User: The target is glucokinase from Eubacteriales.

Target sequence: MKKYTIGVDLGGTTITAGIVDEEFKVLHKCTCDTDLPQPEEKIEEKIANLCRQVLVESNLTLDDLLWVGIGTPGSVNSKTGIVDFNANFGYYDWELRDHMEKRLGCKVYIENDANAAAYGEFIAGGARGARYAVVITLGTGIGGGIIIDGKIFAGFNYAGAELGHMVIQKDGRPCMCGRNGCWEKYASARALAEDTKAAMMSHPKNMMWQLVDGDITKVGAKTAFDGMAAGDELATQLINKFVEYVACGLTNVVNIFQPEIICIGGGVSKQGEVLLAPVRKLVNWEDYARDGKRRVTIKPAELFNDAGVVGAAWLGNQEKL

Starting binder: MIYEILKGMTVAEQVKYLKERGYTKNQALQVIFYYGVYSNPKMDEEDEGKLYQEIKEELKKIF

Structure prediction before any mutation:
């Protein structure tokens, strides 16, 4: 009989637990609200209850599981199973692995949420077949995960791969991290939405007001793409600048890591070649290795919302590598 | 950017300015409200409510 795992995607808003098989298919998922703020013990209890719920709903027991994997915000020391720092929840030195092993009675693996999602793309998604890959998610911020020689790269202190906080504009836009000019302040989906709102507020006759039914709070990253598709010049300028910002940071990633594959995730990546073709053009122009025959492939991520669950579910495979 | 133009104006002046430049009533409401929140980030929900009502009152005079 095939063995199963549970992957848990611990988010600031929701927690999802999924049963995943050895072919990396998600067979069943259960979700609950995170309900922050909460003490550590309540979050642990919610995770345990979701794991038990997804087992019952799948007609499985703990004897069917190889392990449980958990992707969480924060810096995760994979050796100790401690989340050293979690600004999103306000926890420090959270003994998540050991507490969950006690609550569940099975082996537990813990990893950072962005790293888990990158691992999901590596084992089951757009980065399959690579040993050197980078997964970038363009969402509220920019998430990054790095695979080196088939393994998650976390840095010596488990705080590596914070690619969204790479500065692309010295003395640029202020960032919540305390820096100025972080990539995510320019090239995230949120940044595009905010730049679009700002442009629209200065152009009351621009057609994008119709796209949102006159309600600027409905502007998202898709709004400017829709405007460009309709031939709107302001929207086209916004998208061209967004492409430049995305490509600027990606070129830095390419010149540092020379990965075989970069996967671009997040809702904005569903724009496909409208986004990726011009990004590739700019990156290819500036790639240090541009005259070489082996160069990075930039492609969309494939797993989207399932990347975190799938990656977390199979973290245990890293020990067999 | 519209925010630099609105800086230093009263709400009444902002409403008049935006109407003269072809903004609809609804657009002017949103632009002035967003500017107010941007320029006064320490406002609580009560302060935001007072701003919103002030804008609506000035809009009624002009639009």
């Amino acid at each position: 009989m095939k063995k199963y795992t549970i992957g848990v995607d611990l988010g600031g808003t929701t927690i999802t637990a999924g049963i995943v098989d050895e072919e990396f298919k998600v067979l069943h998922k259960c979700t609950c609200d995170t309900d922050l703020p909460q003490p550590e013990e309540k979050i642990e209890e919610k995770i345990a209850n979701l794991c038990r719920q997804v087992l019952v709903e799948s007609n499985l027991t703990l004897d069917d599981l190889l392990w449980v994997g958990i992707g969480t915000p924060g810096s995760v020391n994979s050796k100790t199973g401690i989340v050293d720092f979690n600004a999103n929840f306000g926890y420090y030195d959270w003994e998540l692995r050991d507490h969950m092993e006690k609550r569940l009675g099975c082996k537990v693996y813990i990893e950072n949420d962005a790293n888990a999602a990158a691992y999901g793309e590596f084992i089951a998604g757009g980065a399959r077949g690579a040993r050197y890959a980078v997964v970038i998610t363009l969402g509220t911020g920019i998430g990054g995960g790095i695979i080196i020689d088939g393994k998650i790269f976390a840095g010596f202190n488990y705080a590596g791969a914070e690619l969204g906080h790479m500065v692309i504009q010295k003395d640029g836009r202020p960032c919540m991290c305390g820096r100025n000019g972080c990539w995510e302040k320019y090239a995230s989906a949120r940044a595009l939405a905010e730049d679009t709102k700002a442009a629209m507020m200065s152009h009351p006759k621009n057609m994008m007001w119709q796209l949102v039914d006159g309600d600027i709070t409905k502007v998202g990253a898709k709004t400017a793409f829709d405007g460009m598709a309709a031939g709107d010049e302001l929207a086209t300028q916004l998208i061209n600048k967004f492409v430049e910002y995305v490509a600027c940071g990606l070129t830095n990633v390419v010149n540092i890591f020379q990965p075989e594959i970069i996967c671009i995730g997040g809702g904005v990546s569903k724009q496909g070649e409208v986004l990726l073709a011009p990004v590739r053009k700019l990156v290819n122009w500036e790639d240090y290795a541009r005259d070489g025959k082996r160069r990075v492939t930039i492609k969309p991520a494939e797993l989207f919302n399932d990347a975190g669950v799938v990656g977390a579910a199979w973290l245990g495979n890293q020990e067999k590598l | 950017m519209i925010y630099e133009i609105l800086k230093g104006m009263t709400v009444a002046e902002q409403v008049k300015y935006l109407k003269e430049r072809g903004y609809t009533k609804n657009q002017a409401l949103q632009v002035i409200f967003y500017y107010g929140v941007y320029s006064n980030p320490k406002m609580d929900e009560e302060d935001e409510g007072k701003l919103y009502q002030e804008i609506k009152e000035e809009l009624k005079k002009i639009f």

Expert: All structures and binding effects here are a model's plausible estimates, not measurements.

User: The first step is Y3T+V31L+Y34F. The binder's Tyr3, Val31 and Tyr34 all rest against the target's Met201, with Tyr34 also reaching Ile216 and Thr217. Would this variant be preferred over the starting design?

Expert: No, it is predicted to bind far worse, with no reliable placement on the target. Reshaping so much of the surface around Met201 may spoil the fit, but no single mutation can be blamed.

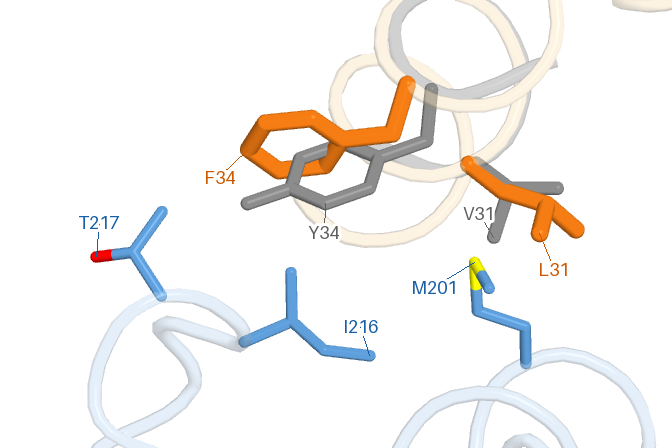
Y34F and V31L, overlaid on the earlier pose near target Met201, Ile216 and Thr217, with old side chains gray, new ones orange and target residues blue. Throughout, dashed lines are the polar contacts of just the one model drawn; the discussion ignores those that don't recur across predictions.

User: Next is Y3E+Q27E+Q30N+Y34K. Besides those tyrosines, it replaces the binder's Gln27, which hydrogen-bonds to the backbone of target Pro204 and lies against Trp209, and Gln30, which bonds to the backbone of Gly214 and Ile216. Help, hindrance or neither?

Expert: A large predicted hindrance, leaving no trustworthy pose. Glutamate cannot donate a hydrogen bond as glutamine does, asparagine has less reach, and lysine brings charge to a greasy patch. Any of these could contribute.

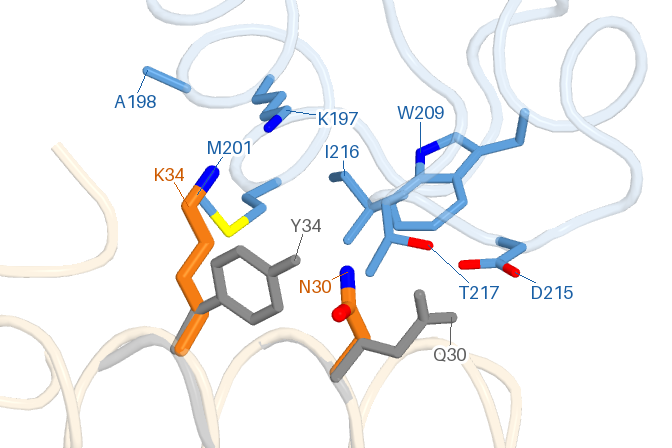
Q30N and Y34K, overlaid on the earlier pose near target Met201, Ile216 and Thr217.

User: Y3H+Y23M+V31G changes the binder's Tyr3 and Val31, both on target Met201, and its loop residue Tyr23, which bonds to the Met201 backbone and leans on Pro204. Is my colleague right that it binds more poorly?

Expert: Yes, far more poorly in the prediction, and its position is uncertain. Methionine lacks tyrosine's hydroxyl, while glycine removes a packing side chain and may loosen the third helix.

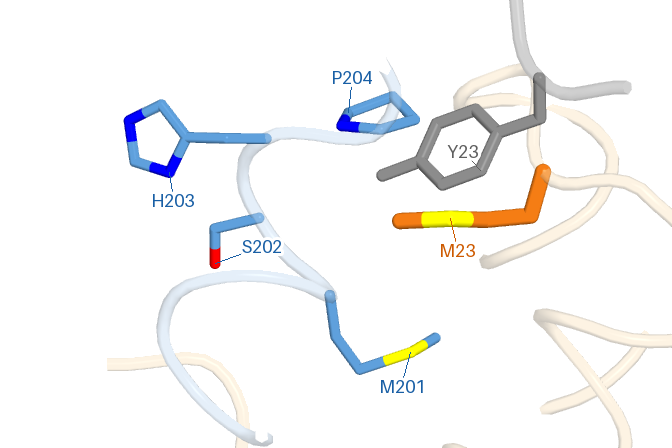
Y23M beside target Met201, Ser202, His203 and Pro204.

User: In M1I+R21Q+Q27T, the binder's Met1 only grazes target Ala198 and Ser202, and Arg21 grazes Pro204, while Gln27 sits against Pro204 and Trp209. Weaker or stronger partner?

Expert: Much weaker, the model suggests, with no settled pose. I suspect Q27T, since threonine is probably too short for glutamine's hydrogen bond, but this step does not isolate it.

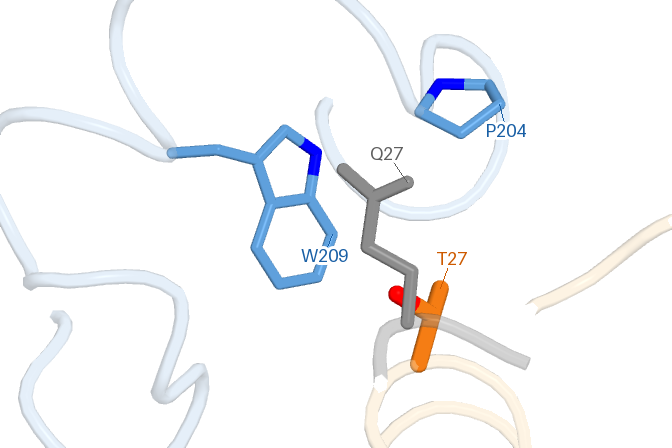
Q27T beside target Pro204 and Trp209.

User: Would Y23M alone, replacing the binder tyrosine that touches target Met201 and Pro204, be preferred over the starting design?

Expert: No, predicted binding is far worse, and no dependable complex forms. Here one mutation suffices. Methionine is hydrophobic too, so the position probably needs the hydroxyl's bond to the backbone, the flat ring against proline, or both.

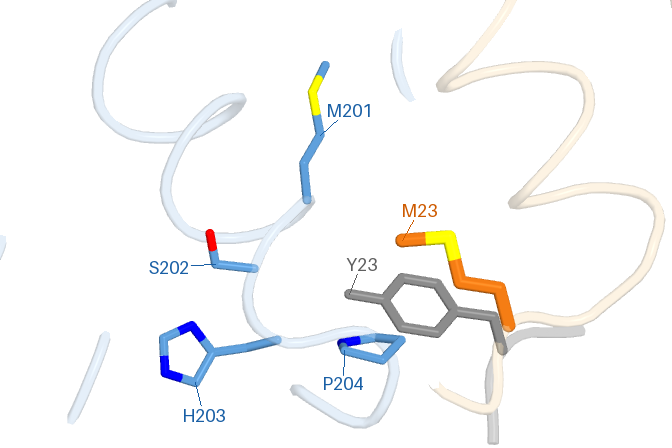
Y23M next to target residues Met201 through Pro204.

User: What is your verdict on I2H+Q30I+V31F? The binder's Ile2 contacts target Met201 and Ser202, bonding to the latter through its own backbone. Gln30 bonds to Gly214 and Ile216, and Val31 touches Met201.

Expert: A major hindrance by prediction, without a credible pose. Isoleucine cannot make Gln30's side-chain hydrogen bonds, histidine is more polar than Ile2, and phenylalanine may crowd Met201.

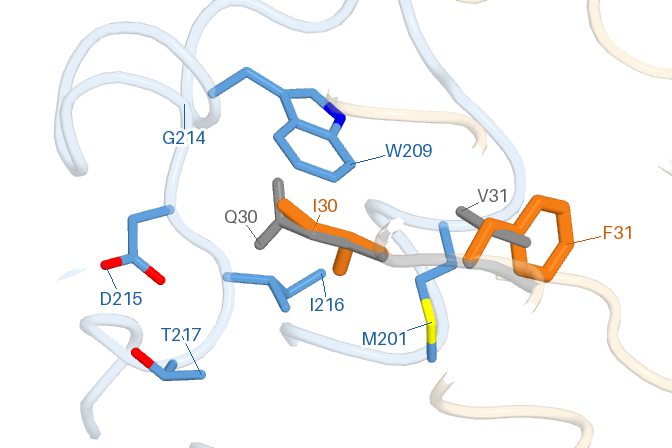
Q30I and V31F, overlaid on the earlier pose near target Met201, Gly214 and Ile216.

User: K42E reverses the charge of a binder loop residue that has no lasting contact with the target. My colleague expects poorer binding. Is that so?

Expert: No, it is predicted to bind more strongly and becomes the best design so far. Glu42 makes no steady contact either, but the interface shifts. The binder's Tyr34 gains a hydrogen bond to target Glu194 and leaves Ile216 and Thr217, while Tyr35 settles onto Met201 and Tyr3 comes off it. The effect seems indirect, perhaps through overall charge or the loop's shape.

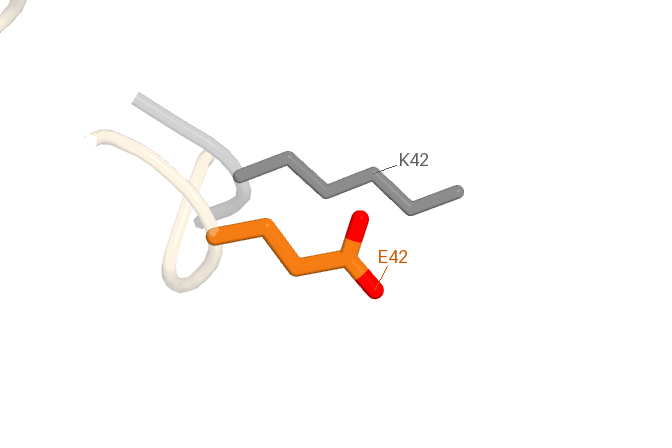
K42E, with no target residue close enough to draw.

User: With K42E in place, the binder's Tyr3 has no steady partner on the target. Does Y3H make a weaker or stronger binder?

Expert: Apparently neither: the prediction is about the same, so it is not kept. His3 also stays clear of the target, which may be why the swap matters little.

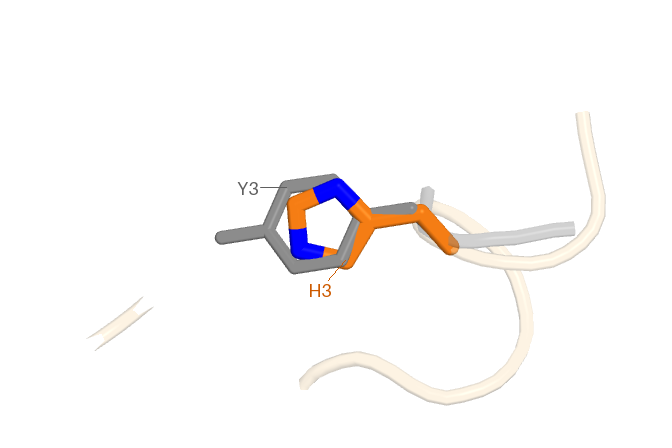
Y3H, with no target residue near enough to show.

User: Consider Q30N+V31I+Y34K+Y38D. The binder's Gln30 lies along target Gly214 to Ile216, Val31 and Tyr34 touch Met201, Tyr34 bonds to Glu194, and Tyr38 has no regular contact. Would it beat the best design so far?

Expert: No, it is expected to bind far worse, and cannot be placed reliably. Lysine could in principle pair with Glu194, but that may not make up for losing the ring and shortening Gln30.

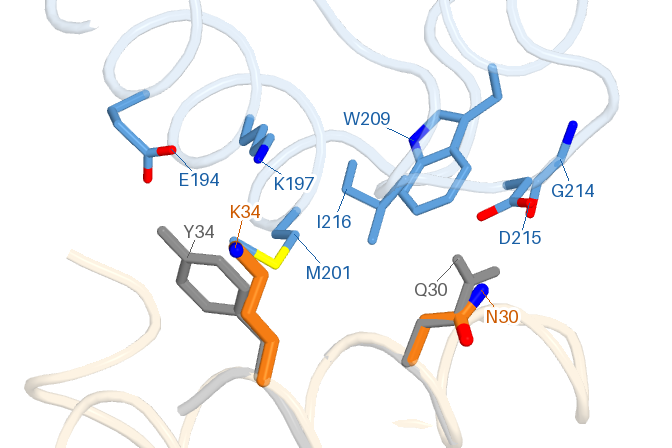
Q30N and Y34K, overlaid on the earlier pose near target Glu194, Met201 and Ile216.

User: I2A+Y34R+Y35W replaces binder residues that all contact target Met201, including Glu194's partner Tyr34. Help, hindrance or neither?

Expert: A severe hindrance in the model, with the pose left unresolved. Alanine covers less, arginine adds charge and tryptophan needs more room, so together they plausibly break the hydrophobic fit around Met201.

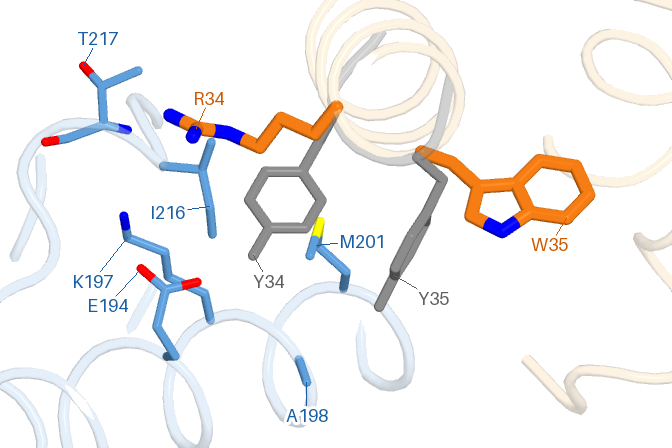
Y34R and Y35W, overlaid on the earlier pose near target Glu194, Met201 and Ile216.

User: In Y3H+V11I+R21N+E48Q, the binder's Arg21 just brushes target Pro204, and the others make no steady contact. Is my colleague right to expect poorer binding?

Expert: No, predicted binding is stronger, and all four mutations join K42E in the best design so far. Asn21 still brushes Pro204 and the rest stay off the target, so contacts do not explain the gain. Y3H was neutral alone, which hints at the others or the combination.

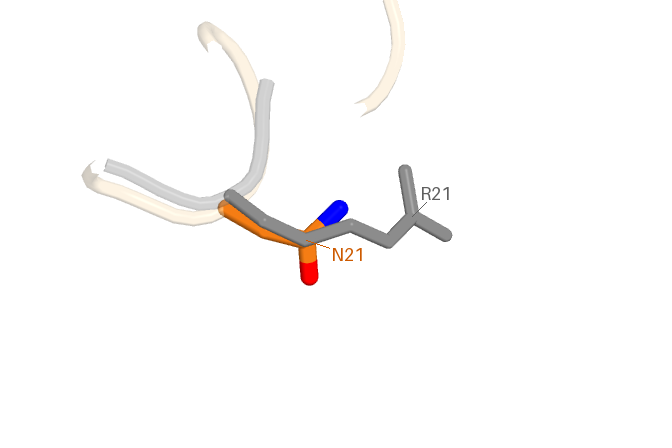
R21N, with no target residue within drawing range.

User: M1V changes the binder's first residue, which lightly touches target Ser202. Weaker or stronger?

Expert: Weaker, by prediction, so Met1 stays. Val1 touches Ser202 just as lightly, but the binder's Tyr35 loses its contact with target Met201 while His3 gains one. That trade may be unfavorable, though the link to the mutation is unclear.

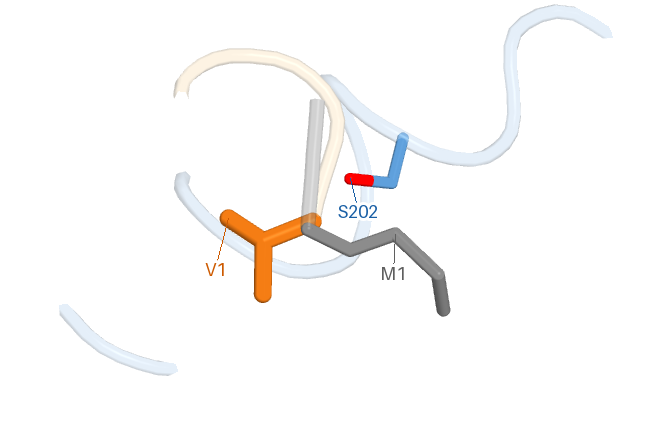
M1V beside target Ser202.

User: Would I11L+Q27E+V31I be preferred over the best design so far? The binder's Ile11 is off the interface, Gln27 meets target Pro204 and Trp209, and Val31 meets Met201.

Expert: No, its computed binding is far worse, with no convincing pose. Glutamate keeps glutamine's shape but would face a backbone carbonyl with a negative charge instead of a hydrogen-bond donor. Isoleucine's extra carbon at position 31 may also matter.

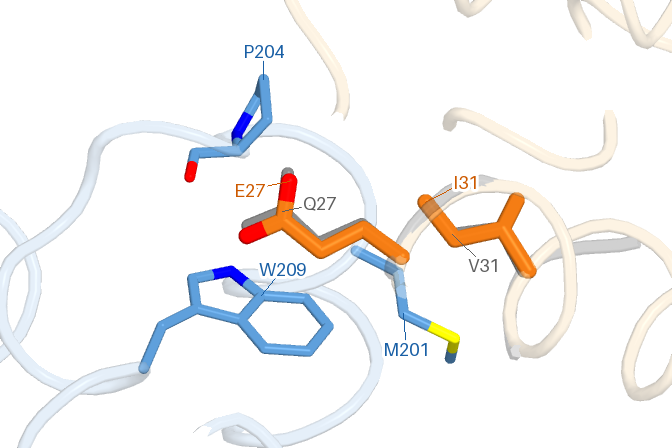
Q27E and V31I, overlaid on the earlier pose near target Met201, Pro204 and Trp209.

User: And your verdict on Q27V+Q30T+Y34F? These binder residues hydrogen-bond to the target, the glutamines to its backbone at Pro204, Gly214 and Ile216, and Tyr34 to Glu194.

Expert: A large hindrance, as modelled, and the binding position is again uncertain. Valine and phenylalanine lack the bonding groups and threonine probably falls short, so much of the polar anchoring may vanish at once.

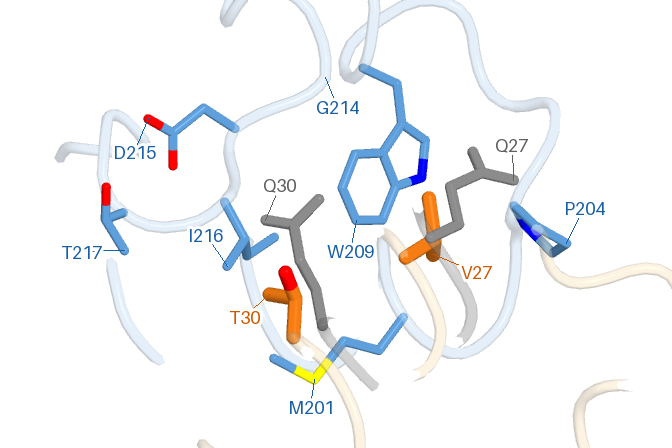
Q30T and Q27V beside target Pro204, Trp209, Gly214 and Ile216.

User: I2M+Y23R+Y34F alters binder residues around target Met201 that also reach Ser202, Pro204 and Glu194, respectively. My colleague thinks it binds more poorly. Do you agree?

Expert: Yes, the prediction is far poorer and offers no firm pose. Losing Tyr23 may be enough, as it was with Y23M, and phenylalanine cannot hydrogen-bond to Glu194.

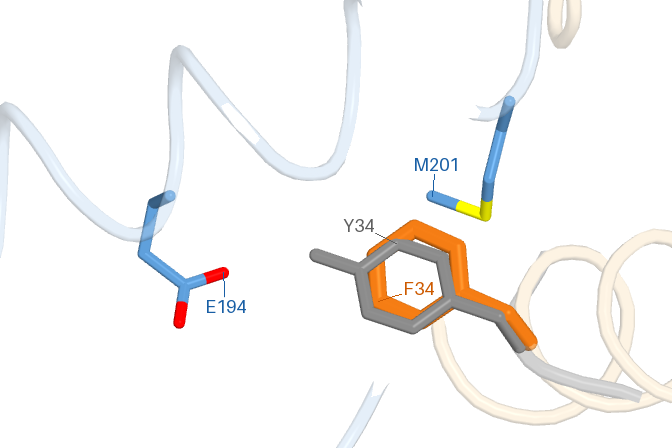
Y34F, overlaid on the earlier pose near target Glu194 and Met201.

User: In N26D+Y38E+Q53E, the binder's Asn26 hydrogen-bonds to the backbone of target Gly214, while Tyr38 and Gln53 have no stable contacts. Weaker or stronger partner?

Expert: Stronger, the prediction suggests, and all three carry into the best design so far. Asp26 gives up the hydrogen bond, and none of the new residues steadily touches the target, so that bond seems dispensable. Each mutation adds negative charge, as K42E did, which might help, but the contacts offer no explanation.

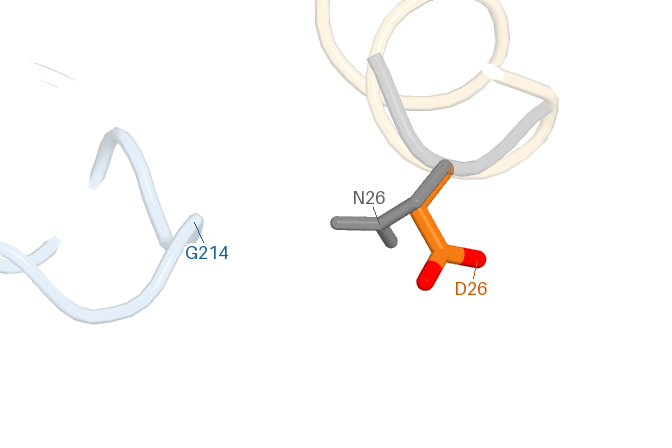
N26D beside target Gly214.

User: Would I2L+G22I+V31W+Y35F be preferred over that design? The binder's Ile2, Val31 and Tyr35 lie against target Met201, and the loop residue Gly22 skims Pro204.

Expert: No, it is predicted to bind far worse, with no reliable arrangement, so it is dropped. Tryptophan may be too bulky for valine's space, and replacing glycine may strain the loop leading into Tyr23.

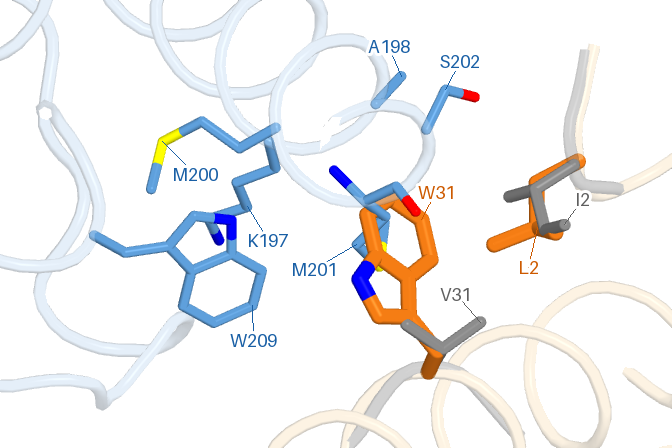
I2L and V31W, overlaid on the earlier pose near target Ala198, Met201 and Ser202.

User: Which design comes out best, and what does this target want?

Expert: The best carries Y3H+V11I+R21N+N26D+Y38E+K42E+E48Q+Q53E. It is predicted to bind far better than the start, with a confidently modelled interface.

Final binder: MIHEILKGMTIAEQVKYLKENGYTKDQALQVIFYYGVESNPEMDEEDQGKLYEEIKEELKKIF

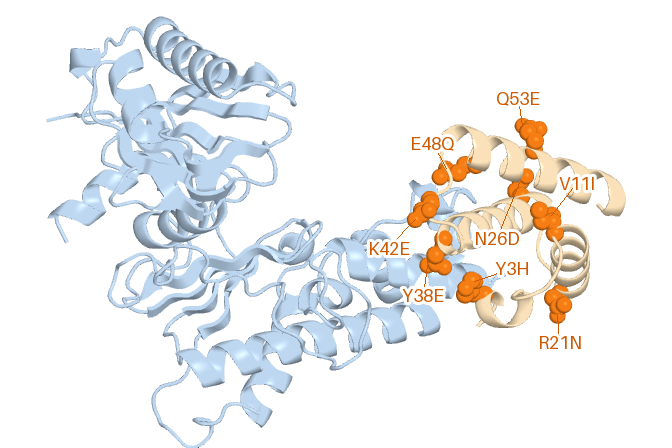
The whole final complex, with the target pale blue, the binder pale orange and side chains that differ from the start as orange spheres.

The predictions favor a hydrophobic cradle for target Met201, formed by the binder's Ile2, a compact Val31 and the rings of Tyr34 and Tyr35. Around it they favor neutral hydrogen-bond donors with enough reach: Tyr23 to the Met201 backbone, Gln27 to the Pro204 backbone, Gln30 to the backbone of Gly214 and Ile216, and Tyr34 to Glu194. Ile2's backbone also bonds to Ser202, while Tyr23, Gln27 and Gln30 add packing against Pro204, Trp209 and Ile216.

They disfavor replacing Tyr23, shortening or charging those glutamines, and resizing or charging the residues around Met201, although among these only Tyr23 was changed alone. Even the peripheral Met1 fares better than valine. The predicted gains come from keeping the core intact and changing residues at its edge or away from it, often toward negative charge.